Client: A methionine lies amid the leucines of a helical patch on my target, a BlaI/MecI/CopY family transcriptional regulator from Eubacteriales.

The target sequence is: MERKKTRLNESEMKVMQIIWNAGHPITGQQVLGQITEQYKGSWHPRTIYPLMRKLSEKGMIRDVGSARVGKVYARQFLPAISRPEYMALRIMETLPEAELPQFLSYFSY

My starting nanobody is: EVQLVESGGGLVQTGDSLRLSCAASGSDGPPNFQAWFRQAPGKQRELVARVILGSSPKYADFAKVRFTISRDTAKQTVYLQMSSLRPEDTAVYYCAVFVQGRVYWGQGTQVTVSS

The two are predicted to dock like this:
Amino acid sequence: MERKKTRLNESEMKVMQIIWNAGHPITGQQVLGQITEQYKGSWHPRTIYPLMRKLSEKGMIRDVGSARVGKVYARQFLPAISRPEYMALRIMETLPEAELPQFLSYFSY
Amino acid sequence: EVQLVESGGGLVQTGDSLRLSCAASGSDGPPNFQAWFRQAPGKQRELVARVILGSSPKYADFAKVRFTISRDTAKQTVYLQMSSLRPEDTAVYYCAVFVQGRVYWGQGTQVTVSS
Repeated sequence: MERKKTRLNESEMKVMQIIWNAGHPITGQQVLGQITEQYKGSWHPRTIYPLMRKLSEKGMIRDVGSARVGKVYARQFLPAISRPEYMALRIMETLPEAELPQFLSYFSY
Repeated sequence: EVQLVESGGGLVQTGDSLRLSCAASGSDGPPNFQAWFRQAPGKQRELVARVILGSSPKYADFAKVRFTISRDTAKQTVYLQMSSLRPEDTAVYYCAVFVQGRVYWGQGTQVTVSS
């Protein structure tokens, strides 16, 4: 049985914080600019675009089309899952199993 | 509104297999959390198996060897394949999904395992 973790690593989480906070579709170039300004580290297109590809494969962001940037088009992204929903899922993954029914009851009607 | 329809329960003998189904309708795309729970008479509801964000399934200890959760995303259906059933597996089995901040439960399907 193969197990996959839903946990994002530190760099993936920083990218997601930028994208969640943007409030609009965002390009990889915009992510690079904002993450470099906001977080310490060596940020480069060679690292940002693979991180965004991994996040897309994990279902964390989605391609929502292209925007014109100068004479070319760049792909834009939005979160595929909201920050609150992602955090709830992380809690569901880490809670002791006996507590999961009670936790879920707070989201039931 | 999401609706869940469970099926596949019944009366079986020790050692038999059953496959439970839980078909979801009314959601956009696959749920980010899908699970099976069970509740035996006089006991609290307990986790059987779950899948979060399409990750590898996790199972309760009693289920790890004998039960398999799987999904058919095209049909928006989650399954629980139960093998080598024992009388202690007798319970009402419930599916649950988490969609857009809400948890939905099925009505449950009875599984009864005779000795």

Consultant: That is target Met92, with numbering sequential along each chain rather than by an antibody scheme. Binder Phe33, Ile52 and Phe98, one from each CDR loop, converge on it. All structures and outcomes here come from computation, so they reflect predicted scores and no measured affinity.

Client: What does the first trial, S56P+P57I, do?

Consultant: It is predicted to be neutral, so the starting design stays. In CDR2, Pro56 gives up serine's hydrogen bond to the target's Glu2 backbone and its contact with Arg3. Ile57 now touches target Glu2, and binder Leu53 and Ser55 gain hydrogen bonds to target Arg90, which may offset the loss.

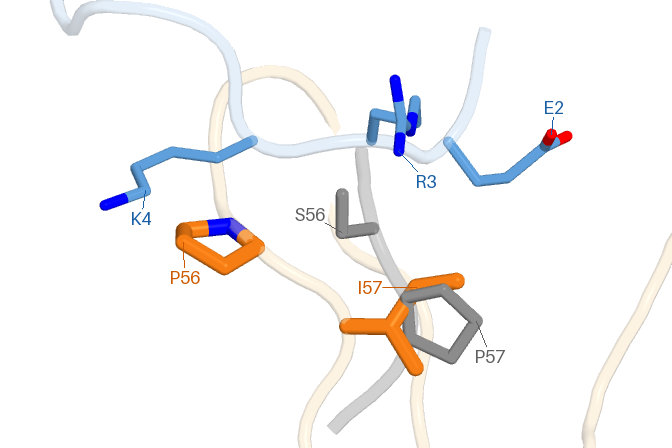
S56P+P57I beside target Glu2, Arg3 and Lys4, with old side chains gray, new ones orange and target residues blue. Here and below, any dashes link polar atoms that lie close in one sampled model; some don't hold up in repeat predictions, and the text doesn't count them.

Client: How about I52L+F98Y?

Consultant: Predicted affinity falls. Leu52 keeps target Leu89 and Glu93 but loses Thr6 and Met92. In CDR3, Tyr98 meets the same target residues as phenylalanine: Glu85, Ala88, Leu89, Met92 and Phe107. A hydroxyl may be costly in that mostly nonpolar setting, though either mutation could be responsible.

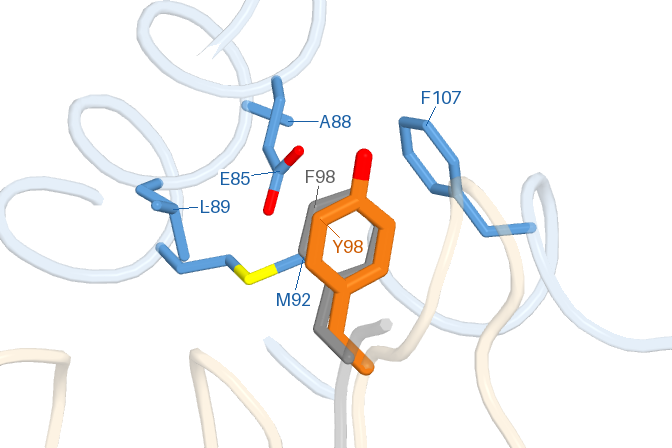
F98Y among target Glu85, Ala88, Leu89, Met92 and Phe107.

Client: And N32T+Q34E, in CDR1?

Consultant: The score is about level, and neither is kept. Thr32 preserves asparagine's hydrogen bond to target Glu85 and contact with Leu89 while adding Ile81, suggesting that another small polar residue can serve. Binder position 34 has no lasting target contact in either form.

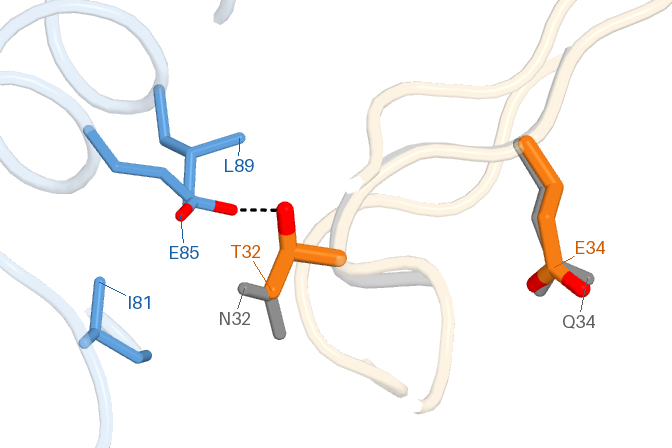
N32T+Q34E with target Ile81, Glu85 and Leu89.

Client: What happens with I52R+S55A?

Consultant: Predicted affinity falls sharply, and the variant cannot be placed reliably on the target. Ile52 rests against target Thr6, Leu89, Met92 and Glu93, whereas binder Ser55 only grazes target Lys4. Crowding a charge against the nonpolar part of that surface is a plausible cause.

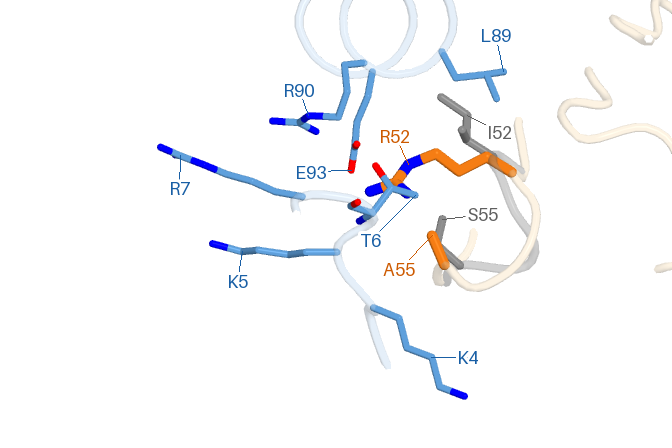
I52R+S55A laid onto the earlier pose, near target Lys4, Thr6, Leu89 and Glu93.

Client: What about R50N+R102W?

Consultant: The pair is predicted to be strongly deleterious, with no dependable model of the complex. Binder Arg50 normally hydrogen-bonds to the target backbone at Met92 and Glu93, which asparagine may be too short to reach. Binder Arg102 lies against target Tyr109 and hydrogen-bonds to it, an arrangement tryptophan may not reproduce.

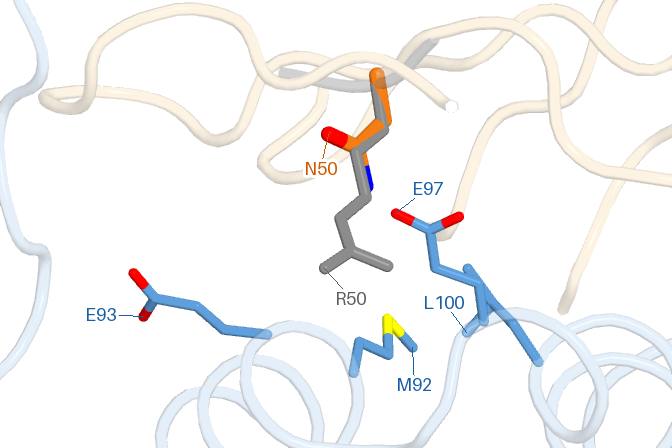
R50N laid onto the earlier pose, with target Met92, Glu93, Glu97 and Leu100.

Client: How does F33W+K58D fare?

Consultant: It is far inferior by the score, and its position on the target is uncertain. Binder Phe33 fits among target Met92, Leu100 and Leu104, where tryptophan may be too bulky. The binder's Lys58 only brushes target Glu93, but aspartate there could add repulsion.

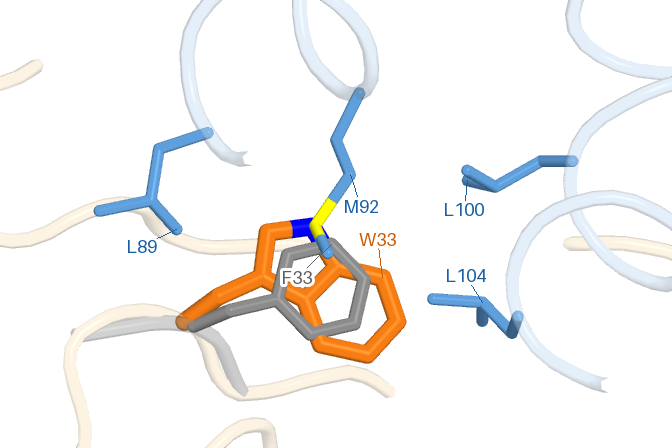
F33W laid onto the earlier pose, among target Leu89, Met92, Leu100 and Leu104.

Client: And N32M+F98I?

Consultant: Predicted affinity falls steeply, leaving no trustworthy pose. Met32 cannot donate asparagine's hydrogen bond to target Glu85, and Ile98 lacks the broad ring that spans the target from Glu85 to Phe107. Either loss could matter.

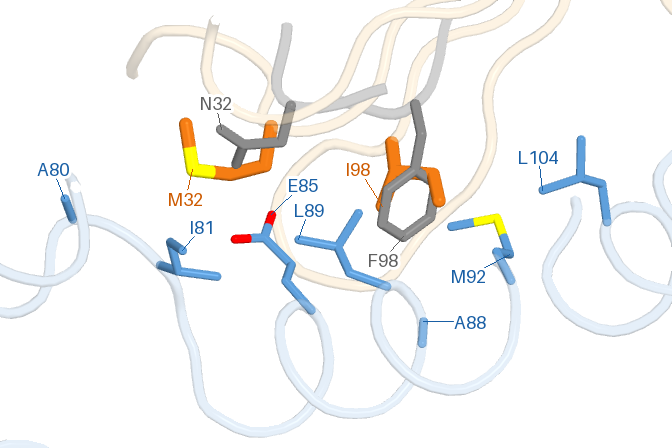
N32M+F98I with target Ile81, Glu85, Ala88, Leu89 and Met92.

Client: What comes of I52M+P57N?

Consultant: Predicted affinity rises, making this the best design so far, and both mutations carry forward. Met52 keeps target Leu89 and Glu93 but loses Thr6 and Met92, while Asn57 has no stable target contact. Nearby, binder Ser55 gains a hydrogen bond to target Glu93 as binder Arg50 loses its own. The loop may settle better around a flexible methionine, but the contacts do not clearly explain the gain.

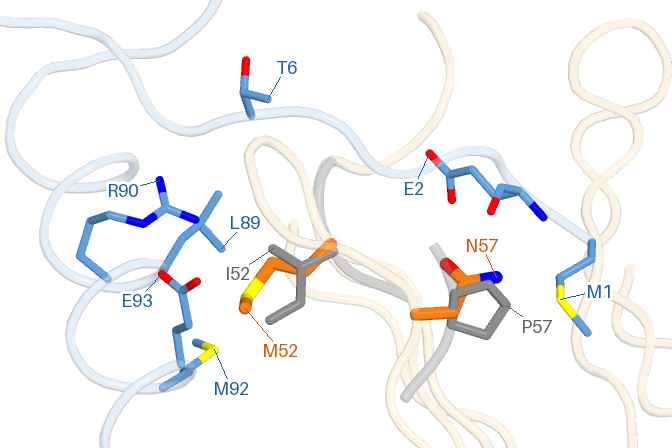
I52M+P57N with target Glu2, Thr6, Leu89, Met92 and Glu93.

Client: From there, what does M52F+Q100R do?

Consultant: The result is far inferior by the score. Phe52 adds target Met92 to methionine's contacts, but its neighbor Leu53 loses target Ile81 and Leu89. Binder position 100 only skims target Glu85 before and after. The rigid ring may displace CDR2, costing more than the added contact returns.

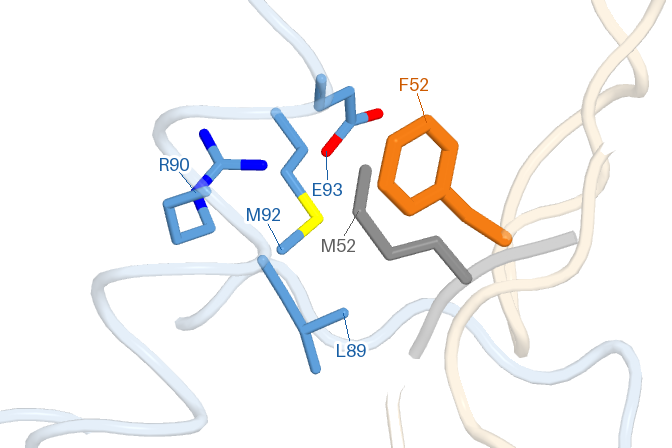
M52F against target Leu89, Arg90, Met92 and Glu93.

Client: And M52L+S56E?

Consultant: This trial is predicted to be deleterious. Leu52 also reaches target Met92, and binder Lys58 gains a salt bridge to target Glu97, yet binder Asn32 and Leu53 both leave target Ile81. Binder position 56 stays at the fringe. Both variants with Leu52 lose ground, hinting that its shape fits poorly, though neither isolates it.

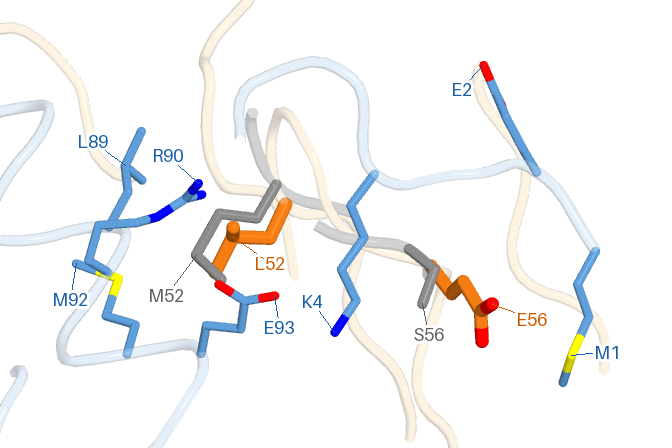
M52L+S56E with target Met1, Lys4, Leu89, Met92 and Glu93.

Client: What about G101L+V103N, in CDR3?

Consultant: The pair is predicted to be beneficial and joins the best design so far. Gly101 hardly reaches the target, whereas Leu101 lies against its Pro84, Glu85 and Phe107. Asn103 retains valine's packing with target Leu104 and Phe107 and the backbone hydrogen bond to Phe107, adding a hydrogen bond to target Ser108. Binder Phe98 also picks up target Leu89 and Leu104. Both nonpolar burial and the new polar contact may contribute.

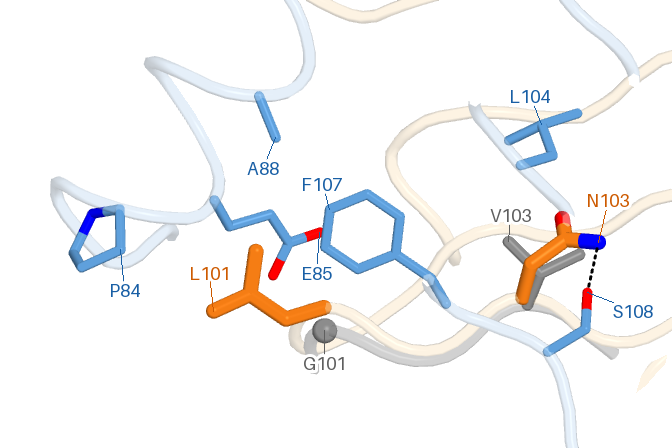
G101L+V103N with target Pro84, Glu85, Leu104, Phe107 and Ser108.

Client: How does L101K+N103M compare?

Consultant: Predicted affinity falls a long way, and no reliable complex emerges. Lys101 would bring a charge to where leucine covers target Pro84 and Phe107, while Met103 would probably forfeit the hydrogen bond to target Ser108.

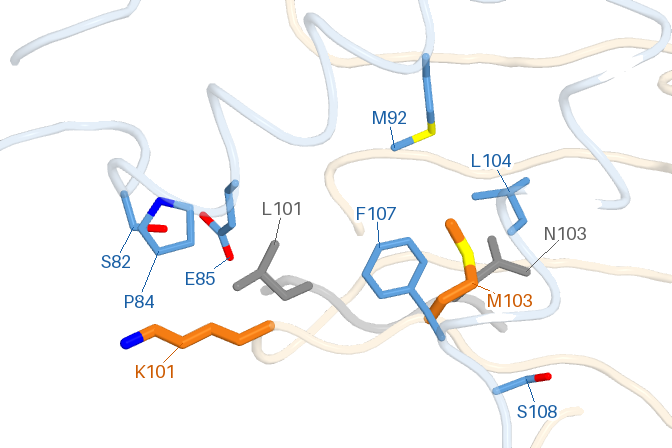
L101K+N103M with target Pro84, Glu85, Leu104, Phe107 and Ser108.

Client: And S56G+L101P?

Consultant: It is predicted to be highly deleterious, with the binding arrangement unresolved. Gly56 removes a side chain that, in the best design so far, touches target Lys4. Pro101 has less reach than leucine toward target Pro84 and Phe107, and its ring may distort the CDR3 backbone.

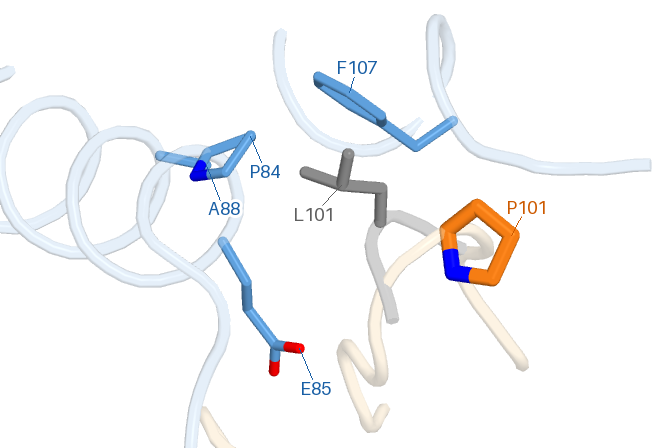
L101P laid onto the earlier pose, beside target Pro84, Glu85, Ala88 and Phe107.

Client: What does Y59R+L101W give?

Consultant: A design much inferior by the score. Trp101 loses leucine's hold on target Pro84, Glu85 and Phe107, perhaps because it is too large to sit there. Arg59 loses tyrosine's faint contact with target Glu97. Binder Ser55 also parts from target Glu93, and binder Phe98 from target Ala88.

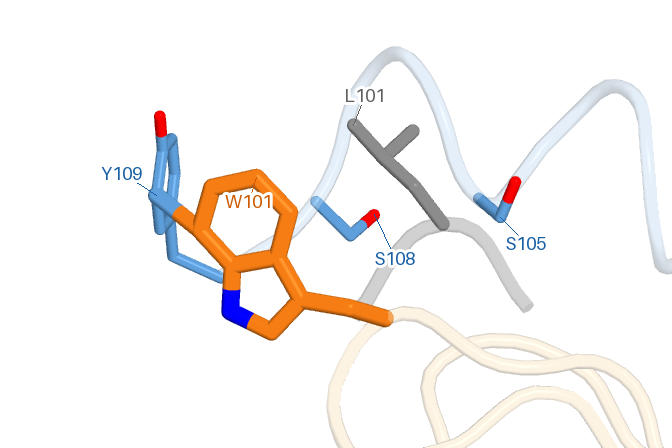
L101W with the old binder laid onto the new pose, showing target Ser105, Ser108 and Tyr109.

Client: How about F33G+M52G?

Consultant: Predicted affinity falls heavily, and the model finds no convincing placement. The glycines strip away Phe33's contact with target Met92, Leu100 and Leu104, and Met52's with target Leu89 and Glu93. That probably uncovers the nonpolar patch and loosens both loops.

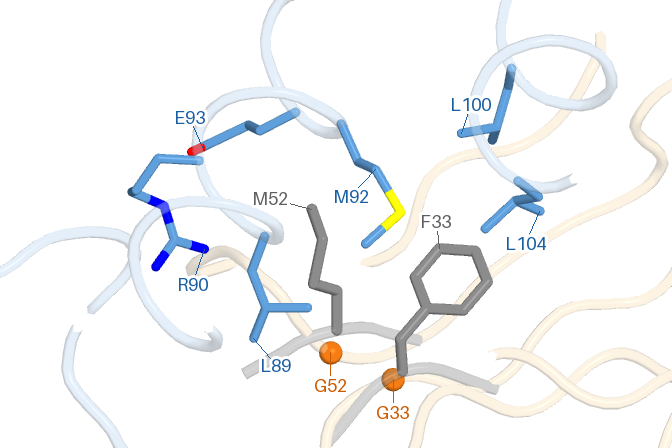
F33G+M52G laid onto the earlier pose, with target Leu89, Met92, Glu93, Leu100 and Leu104.

Client: And N32S+G54N?

Consultant: This variant is superior by the score, so both mutations are kept. Ser32 maintains the hydrogen bond to target Glu85 and trades Ile81 for Leu89. Where Gly54 makes only glancing contacts, Asn54 hydrogen-bonds to the backbone of the target's Lys58. Binder Met52 now reaches target Met92, and the backbone of binder Leu101 bonds to target Glu85. These additions plausibly help, but the credit cannot be divided between the mutations.

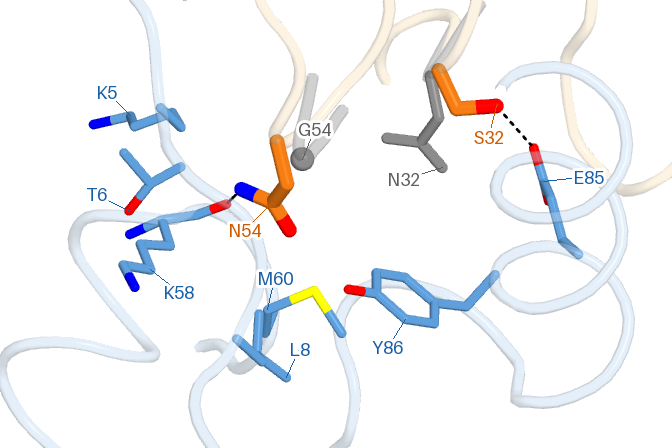
N32S+G54N with target Thr6, Lys58, Met60 and Glu85.

Client: Which design is best overall?

Consultant: The one carrying N32S+I52M+G54N+P57N+G101L+V103N. Its predicted affinity is far above the starting design's, and its interface is modelled with confidence.

Its sequence is: EVQLVESGGGLVQTGDSLRLSCAASGSDGPPSFQAWFRQAPGKQRELVARVMLNSSNKYADFAKVRFTISRDTAKQTVYLQMSSLRPEDTAVYYCAVFVQLRNYWGQGTQVTVSS

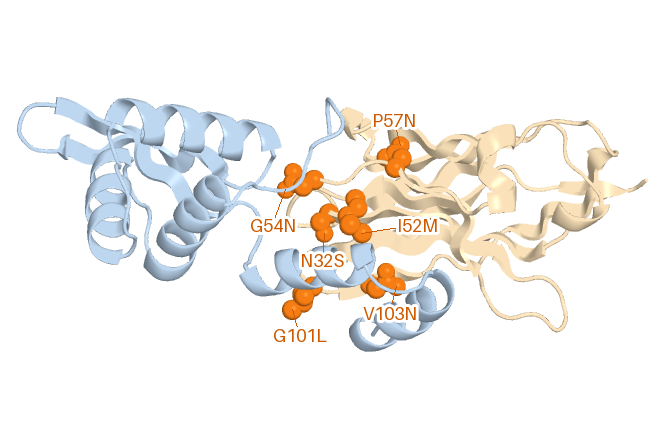
The whole final complex, with the target pale blue, the binder pale orange and side chains that differ from the start as orange spheres.

Client: So what does this target want from a binder?

Consultant: The predictions favor nonpolar cover for the target's Leu89, Met92, Leu100, Leu104 and Phe107. Binder Phe33 and Phe98 supply it alongside framework Phe37, Leu47 and Trp105, with a flexible methionine at 52 and a medium-sized leucine at 101.

Around that core, they favor small hydrogen-bonding side chains: binder Ser32 for target Glu85, Asn54 for the target's Lys58 backbone, Ser55 for target Glu93, and Asn103 for target Ser108, with its backbone paired to target Phe107.

They disfavor variants that replace binder Phe33 or Phe98, exchange Arg50 and Arg102 together, put leucine, phenylalanine, arginine or glycine at 52, put lysine, proline or tryptophan at 101, or put methionine at 32 or 103. Because every trial pairs two mutations, each preference at a single position remains an inference.